Q: What surface does this antibody Fv cover on its target, a DUF6668 family protein from Actinomycetes, possibly a single domain of it?

A: A largely helical face, with an adjoining loop and strand. Hydrophobic side chains and exposed backbone lie among charged residues.

Q: Here is the target: MPQPSYGLPVAAASMAPHGGWLWLGCHGGAGVSSLAHAVPGGLDAERLWPAPGAFRHPVVLVCRSHAAGLTAAQTAARQWASGAVPGADLLGLVVVADAPGALPRPLKDLLQLIRGGFPRTWLAPWVDAWRLGEPPAAHLPRQLQPLRRELAHLTGRQHG

And here is the starting design: VH: EVQLVESGGGLVQPGGSLRLSCAASGFTIRSYVIHWVRQAPGKGLEWVAKIVEKLEITYYADSVKGRFTISADTSKNTAYLQMNSLRAEDTAVYYCSRELSLDDEQVSDYWGQGTLVTVSS VL: DIQMTQSPSSLSASVGDRVTITCRASQDIYIYVAWYQQKPGKAPKLLIYSSDRLQSGVPSRFSGSRSGTDFTLTISSLQPEDFATYYCQQVYEGLEWTFGQGTKVEIK

Co-folded model of the target and the binder:
Amino acid sequence: MPQPSYGLPVAAASMAPHGGWLWLGCHGGAGVSSLAHAVPGGLDAERLWPAPGAFRHPVVLVCRSHAAGLTAAQTAARQWASGAVPGADLLGLVVVADAPGALPRPLKDLLQLIRGGFPRTWLAPWVDAWRLGEPPAAHLPRQLQPLRRELAHLTGRQHG
Amino acid sequence: EVQLVESGGGLVQPGGSLRLSCAASGFTIRSYVIHWVRQAPGKGLEWVAKIVEKLEITYYADSVKGRFTISADTSKNTAYLQMNSLRAEDTAVYYCSRELSLDDEQVSDYWGQGTLVTVSS
Amino acid sequence: DIQMTQSPSSLSASVGDRVTITCRASQDIYIYVAWYQQKPGKAPKLLIYSSDRLQSGVPSRFSGSRSGTDFTLTISSLQPEDFATYYCQQVYEGLEWTFGQGTKVEIK
């Protein structure tokens, strides 16, 4: 299978369904570790799209809220929207805050456009506890409650 | 100051083609998500397509995939809906709309007045 | 695909009446519902987003609520200018917009 000419590469071999989803970082340092601890049930795809096969794998893309991160997410959205990565069933994008405080206006404007390229977009706010190494599952931000609820249905898990 | 003006509607036979235009003023279409929404006579609103011009991304409702193409010309600040293989069920007033993001929800309060497409034998 | 089932399809009410319109989602969409008002020959106007938040400039007699997958638009005291058709919209799945079938409110 030829690799895409741009954006994230595709894995060499197809994989069997595992009952959950794939976390796909759009770039290095996107925040997958913190999300995986806060919302268990996914596998880290190590920035590779799933290969085509008998199954389309649920994917959640992850990026940081800075310009390079949002640009990487834009590139990944274009790959998926063009049909270049048919092994993926894209569920949405999680944008992980890279700093405390509100986004500067140019980044807010870019994020608004990027949302149009994804089925869902979730904002994970800055959480000081995650920077300090505290367990992320103990303090799930309200902005991620819809993500956790939707993903729980895929794994058959219930709240509680 | 934000305005959207649709044009290009009319009477067409089944199997025919039309191109609708959405001329924008007061903003640059490249910087926003643009939608087409249609409303059949006496019926409700039905989403048709969207374009994120800056990202080069388009999406379509299943009912129009393969027949309709949304596009934009940034130099004319105009979006288009090319409608091919028209059917009677495509008869509707067609609105273009600029997306508005409120609390990260994609809604709109920026609509044109619509253009009527009638597909009739 | 998310379906939005709106009821009733039409109703008649008098000025001053409390009016309630319901929209049911085919799956869990959390709070992500918007409500629009459309007058004849006009484009829709946004009333409510996030199921219960009023858009700027919308009178306080309009309110929204959610119970599970059931969403409700309420007009606490119907006014003559509220004669219109009302639509719910799911805004959970962002690739496309999905509207309810509409509710026509006629003033006696």

With each chain numbered sequentially, how do they meet?

A: Heavy CDR-H2 lies over target Leu113, Gly116 and the helix running through Gln74 and Ala81, while heavy Asp104 forms a salt bridge with target Arg115. The light chain covers target Trp80, Phe118 through Arg120, Arg149 and Glu150. All structures here are computed, and every gain or loss in binding is a model's judgment of the interface, not a measurement.

Q: What does heavy Val33→Tyr + heavy Leu55→Ile do?

A: It ranks far worse than the start. Val33 only grazes target Leu113 and Gly116, while Leu55 rests against target Gln74 and hydrogen-bonds through its backbone to Arg78. The mutant has no reliable pose, so crowding by tyrosine or a poor fit for branched isoleucine is only a guess.

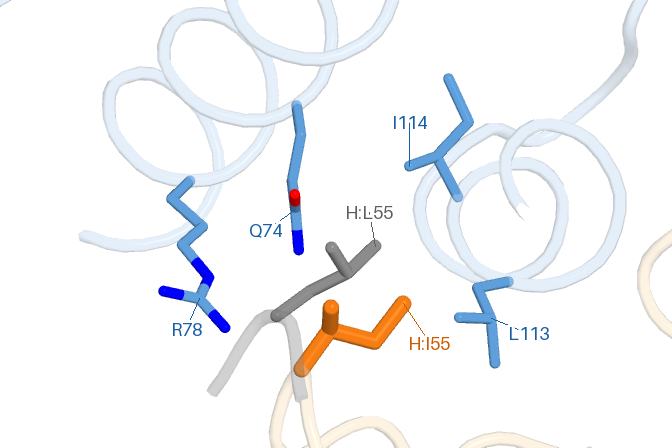
Heavy Leu55→Ile near target Gln74, Arg78, Leu113 and Ile114, with the old side chain gray, the new one orange and target residues blue. Throughout, dashed lines are the polar contacts of just the one model drawn; only those that persist from model to model count as bonds in the text.

Q: How about heavy Gln106→Tyr + light Val91→Asp?

A: This scores far below the start, and the model cannot place it with confidence. Gln106 in CDR-H3 only brushes target Arg115, and Val91 in CDR-L3 has no lasting target contact, so the contacts don't explain the drop.

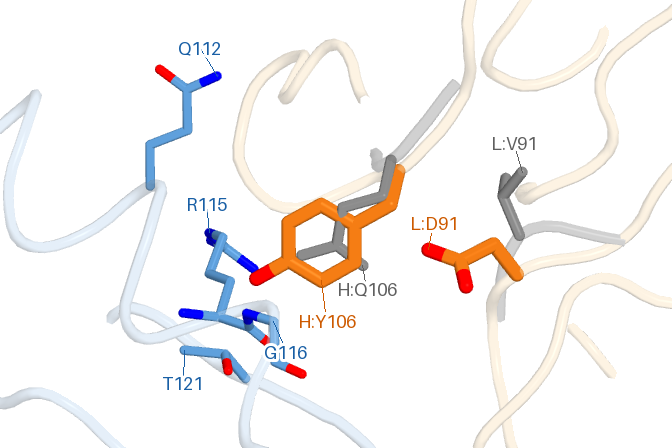
Heavy Gln106→Tyr + light Val91→Asp, overlaid on the earlier pose beside target Gln112, Arg115, Gly116 and Thr121.

Q: And heavy Lys50→Ser + light Glu93→Tyr?

A: The pair is predicted to weaken binding greatly. In the starting design, Lys50 of CDR-H2 lies against target Gly116 and hydrogen-bonds to its backbone, and Glu93 of CDR-L3 touches target Pro119. Serine is probably too short to replace lysine, but no dependable pose emerges and either change could be responsible.

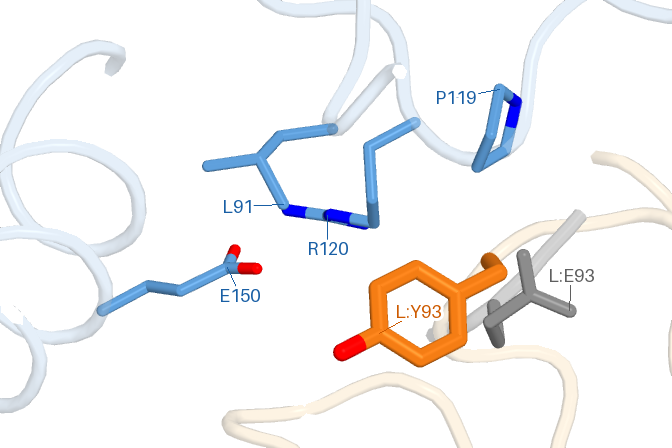
Light Glu93→Tyr, overlaid on the earlier pose near target Leu91, Pro119, Arg120 and Glu150.

Q: What happens with heavy Leu55→Phe + light Tyr92→Phe?

A: Predicted affinity increases, and this becomes the working design. Heavy Phe55 keeps target Gln74 and reaches Leu110, Leu113 and Ile114, a hydrophobic patch suited to an aromatic ring, though the backbone bond to Arg78 goes. Light Phe92 gives up tyrosine's hydrogen bond to target Glu150, keeps its backbone bond to Arg120 and adds Leu154. Light Asp28 trades its salt bridge with target Arg149 for contact with His153. Broader nonpolar packing seems to outweigh the lost polar bonds, with the credit undivided between the changes.

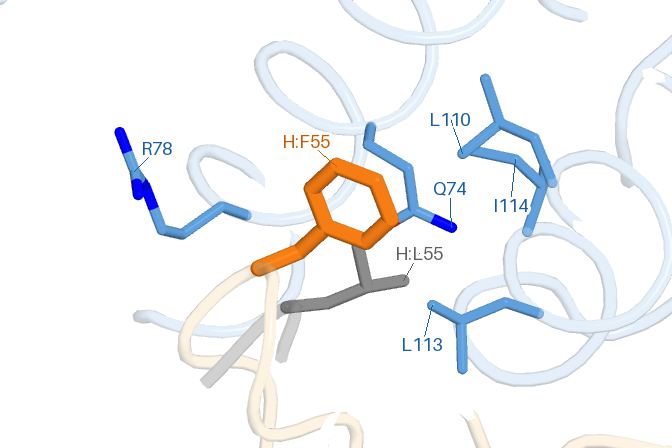
Heavy Leu55→Phe with target Gln74, Arg78, Leu110, Leu113 and Ile114.

Q: Where does light Gln27→Ile + light Leu95→Phe rank?

A: Far worse than the working design. Position 27 in CDR-L1 loses a faint contact with target Arg157. Phe95 in CDR-L3 meets the same target Trp80, Phe118 and Pro119 as leucine, and light Tyr32 even gains a hydrogen bond to Arg120. The ring may be too bulky, but the contacts give no clear cause.

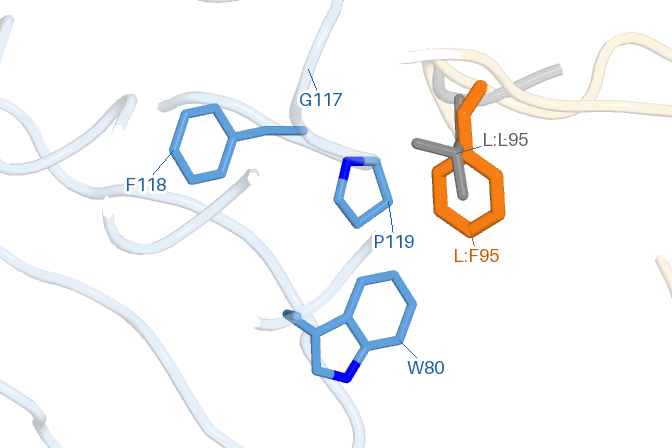
Light Leu95→Phe with target Trp80, Gly117, Phe118 and Pro119.

Q: What about heavy Ser31→Gly + heavy Phe55→Asp?

A: It is predicted to destabilize the complex severely, leaving no trustworthy pose. Ser31 in CDR-H1 merely skims target Leu113, whereas Phe55 covers the hydrophobic patch. Replacing that ring with a small charged group is the likelier cause, although glycine might also loosen its loop.

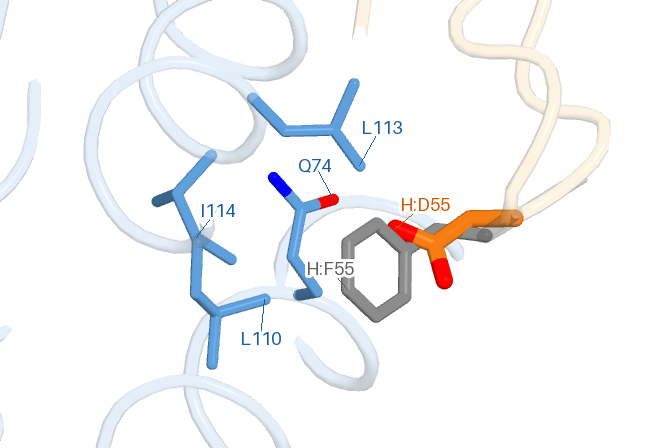
Heavy Phe55→Asp, overlaid on the earlier pose with target Gln74, Leu110, Leu113 and Ile114.

Q: How does heavy Ser101→Val + light Glu93→Asp fare?

A: It scores above the working design and replaces it. Val101 in CDR-H3 lies against target Gln112 as serine does, offering more nonpolar surface, while the shorter Asp93 nearly lets go of target Pro119. Heavy Lys50 settles against target Gly116, as at the start. These modest shifts don't establish which change helps.

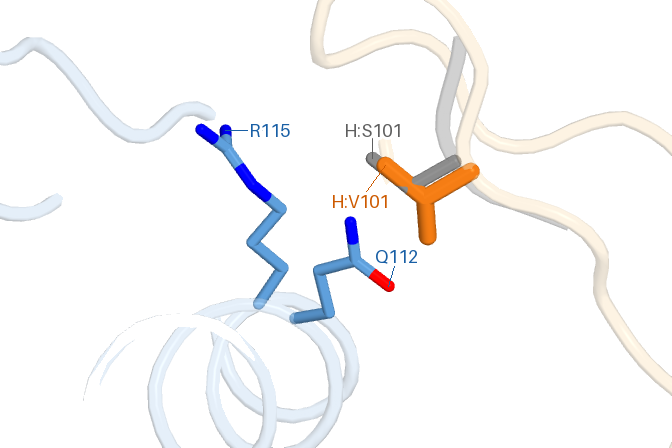
Heavy Ser101→Val beside target Gln112 and Arg115.

Q: And light Tyr30→Phe + light Gly94→Asn?

A: This mutant ranks better, so both changes carry forward. In CDR-L1, Tyr30 touches only target Arg149, but Phe30 also reaches Glu150 and His153. In CDR-L3, Asn94 keeps glycine's backbone-to-backbone bond with target Pro119, packs against that proline and adds another hydrogen bond to its backbone, a natural job for an amide. Light Gln27 and Asp28 gain hydrogen bonds to target His153, and heavy Val101 gains one to Gln112. The pair appears to seat both chains more closely.

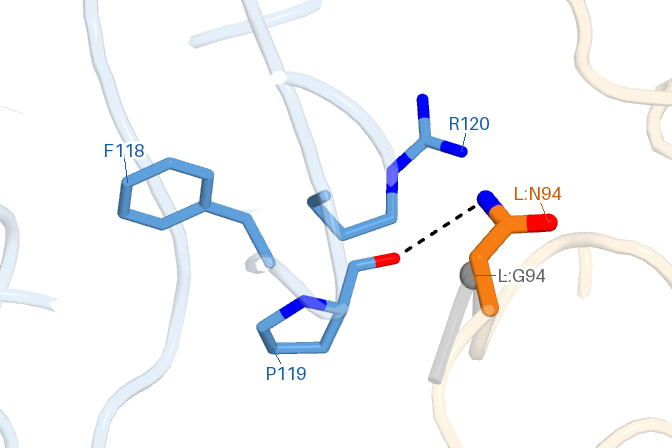
Light Gly94→Asn with target Phe118, Pro119 and Arg120.

Q: What comes of heavy Val101→Leu + light Phe92→Tyr?

A: Predicted affinity decreases. Leu101 keeps valine's contacts with target Gln112 and Arg115, but Tyr92 loses His153, Leu154 and the backbone bond to Arg120. Heavy Asp104 also loses its salt bridge with target Arg115. The hydroxyl may fit poorly near Leu154, consistent with the earlier gain involving phenylalanine, though the longer leucine could disturb CDR-H3.

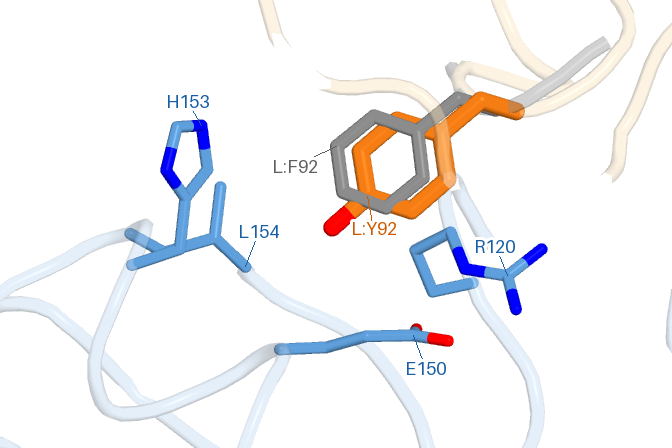
Light Phe92→Tyr with target Arg120, Glu150, His153 and Leu154.

Q: What does light Phe30→Tyr + light Phe92→Pro give?

A: A large predicted weakening of binding. Tyr30 holds no consistent target contact. Pro92 retains the backbone bond to target Arg120 but none of the ring's packing against Arg120, Glu150, His153 and Leu154. Both phenylalanines share the surface around Glu150 and His153, so replacing them together probably loosens that edge of the interface.

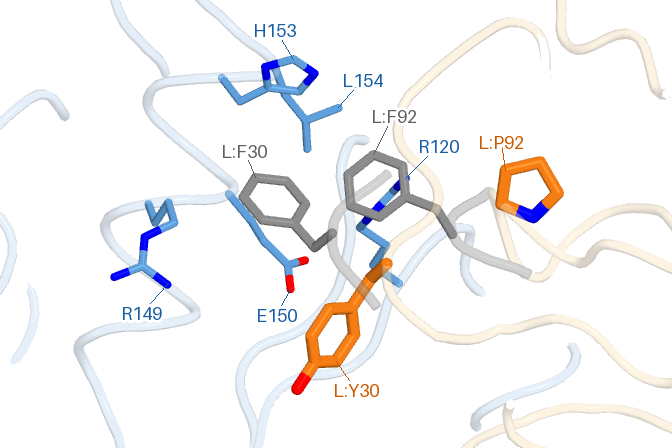
Light Phe92→Pro + light Phe30→Tyr with target Arg120, Arg149, Glu150, His153 and Leu154.

Q: How about heavy Leu100→Ile + light Tyr32→Trp?

A: It ranks about level, and the working design stays. Ile100 in CDR-H3 meets target Gln112 more fully than leucine. Trp32 in CDR-L1 keeps tyrosine's packing against target Arg120 and its hydrogen bond to Glu150, but loses the bond to Arg120 and the packing against Glu150. Gains and losses may cancel.

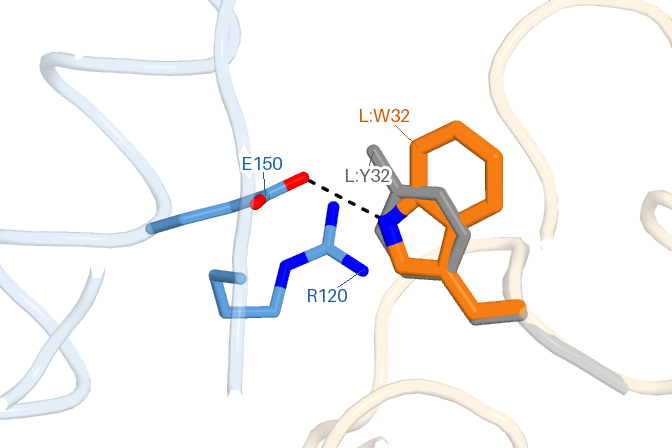
Light Tyr32→Trp with target Arg120 and Glu150.

Q: And heavy Val101→Arg + light Tyr32→Gln?

A: That scores below the working design. Arg101 still touches target Gln112 but loses the backbone bond to it and the contact with Arg115, whose like charge may repel it. Gln32 scarcely reaches target Arg120 and abandons Glu150, suggesting that this position benefits from a ring. Either loss could matter.

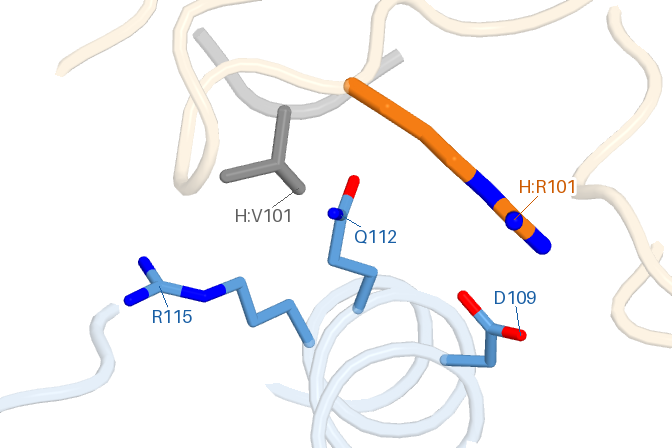
Heavy Val101→Arg near target Asp109, Gln112 and Arg115.

Q: What is the effect of heavy Arg30→Glu + heavy Tyr59→Trp?

A: Predicted affinity is essentially unchanged, and neither change is kept. Position 30 in CDR-H1 stays at the fringe of target Leu113 with either charge. Trp59 in CDR-H2 still covers target Trp80 and Ala81, but loses tyrosine's packing and hydrogen bond at Gly117. An aromatic ring may be enough here.

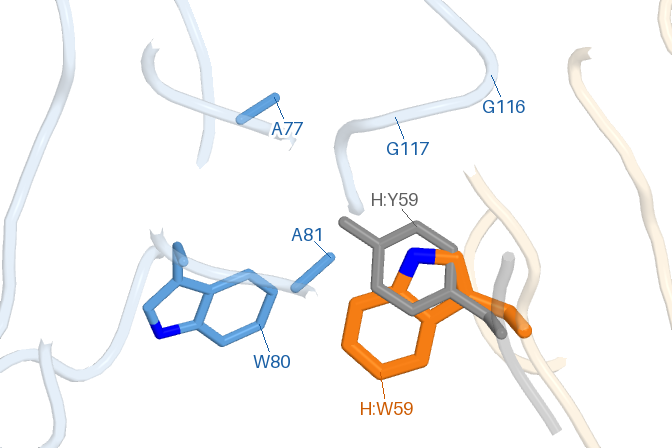
Heavy Tyr59→Trp with target Ala77, Trp80, Ala81, Gly116 and Gly117.

Q: What about heavy Lys50→Ser + heavy Glu99→Phe?

A: It ranks far worse. Ser50 loses lysine's hold on target Gly116, and Phe99 in CDR-H3 loses glutamate's slight contacts with target Gln112 and Gly116. Hydrogen bonds from heavy Val101, heavy Gln106 and light Tyr32 also vanish. Both mutants carrying Ser50 fall steeply, which suggests lysine's reach matters, though neither isolates it.

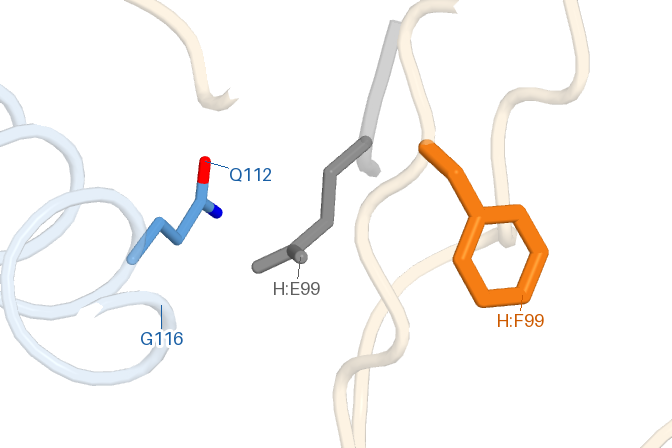
Heavy Glu99→Phe near target Gln112 and Gly116.

Q: Which design comes out best overall?

A: The one carrying heavy Leu55→Phe + Ser101→Val and light Tyr30→Phe + Tyr92→Phe + Glu93→Asp + Gly94→Asn. It ranks far better than the start, with a confidently predicted interface.

Its sequence is: VH: EVQLVESGGGLVQPGGSLRLSCAASGFTIRSYVIHWVRQAPGKGLEWVAKIVEKFEITYYADSVKGRFTISADTSKNTAYLQMNSLRAEDTAVYYCSRELVLDDEQVSDYWGQGTLVTVSS VL: DIQMTQSPSSLSASVGDRVTITCRASQDIFIYVAWYQQKPGKAPKLLIYSSDRLQSGVPSRFSGSRSGTDFTLTISSLQPEDFATYYCQQVFDNLEWTFGQGTKVEIK

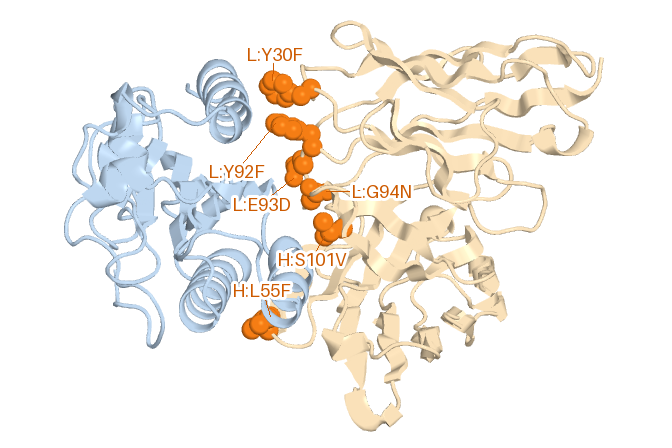
The whole final complex, with the target pale blue, the binder pale orange and side chains that differ from the start as orange spheres.

Q: So what does this target want from a binder?

A: The predictions favor phenylalanine on two patches: heavy 55 against target Leu110, Leu113 and Ile114, and light 30 and 92 around target Glu150 and His153. Between them, they favor polar groups that reach target backbone, with heavy Lys50 at Gly116 and light Asn94 at Pro119. Target Arg115 is met by acidic heavy Asp104, polar Gln106 and compact Val101. Light Leu95 covers target Trp80 and Phe118, while light 32 and heavy 59 appear to accept tyrosine or tryptophan.

Since every change comes paired, the cautions are inferences. The predictions disfavor shortening heavy Lys50, putting a negative charge at heavy 55, enlarging heavy Val101 or light Leu95, adding hydroxyls to the light-chain phenylalanines, and removing the ring at light 32 or 92.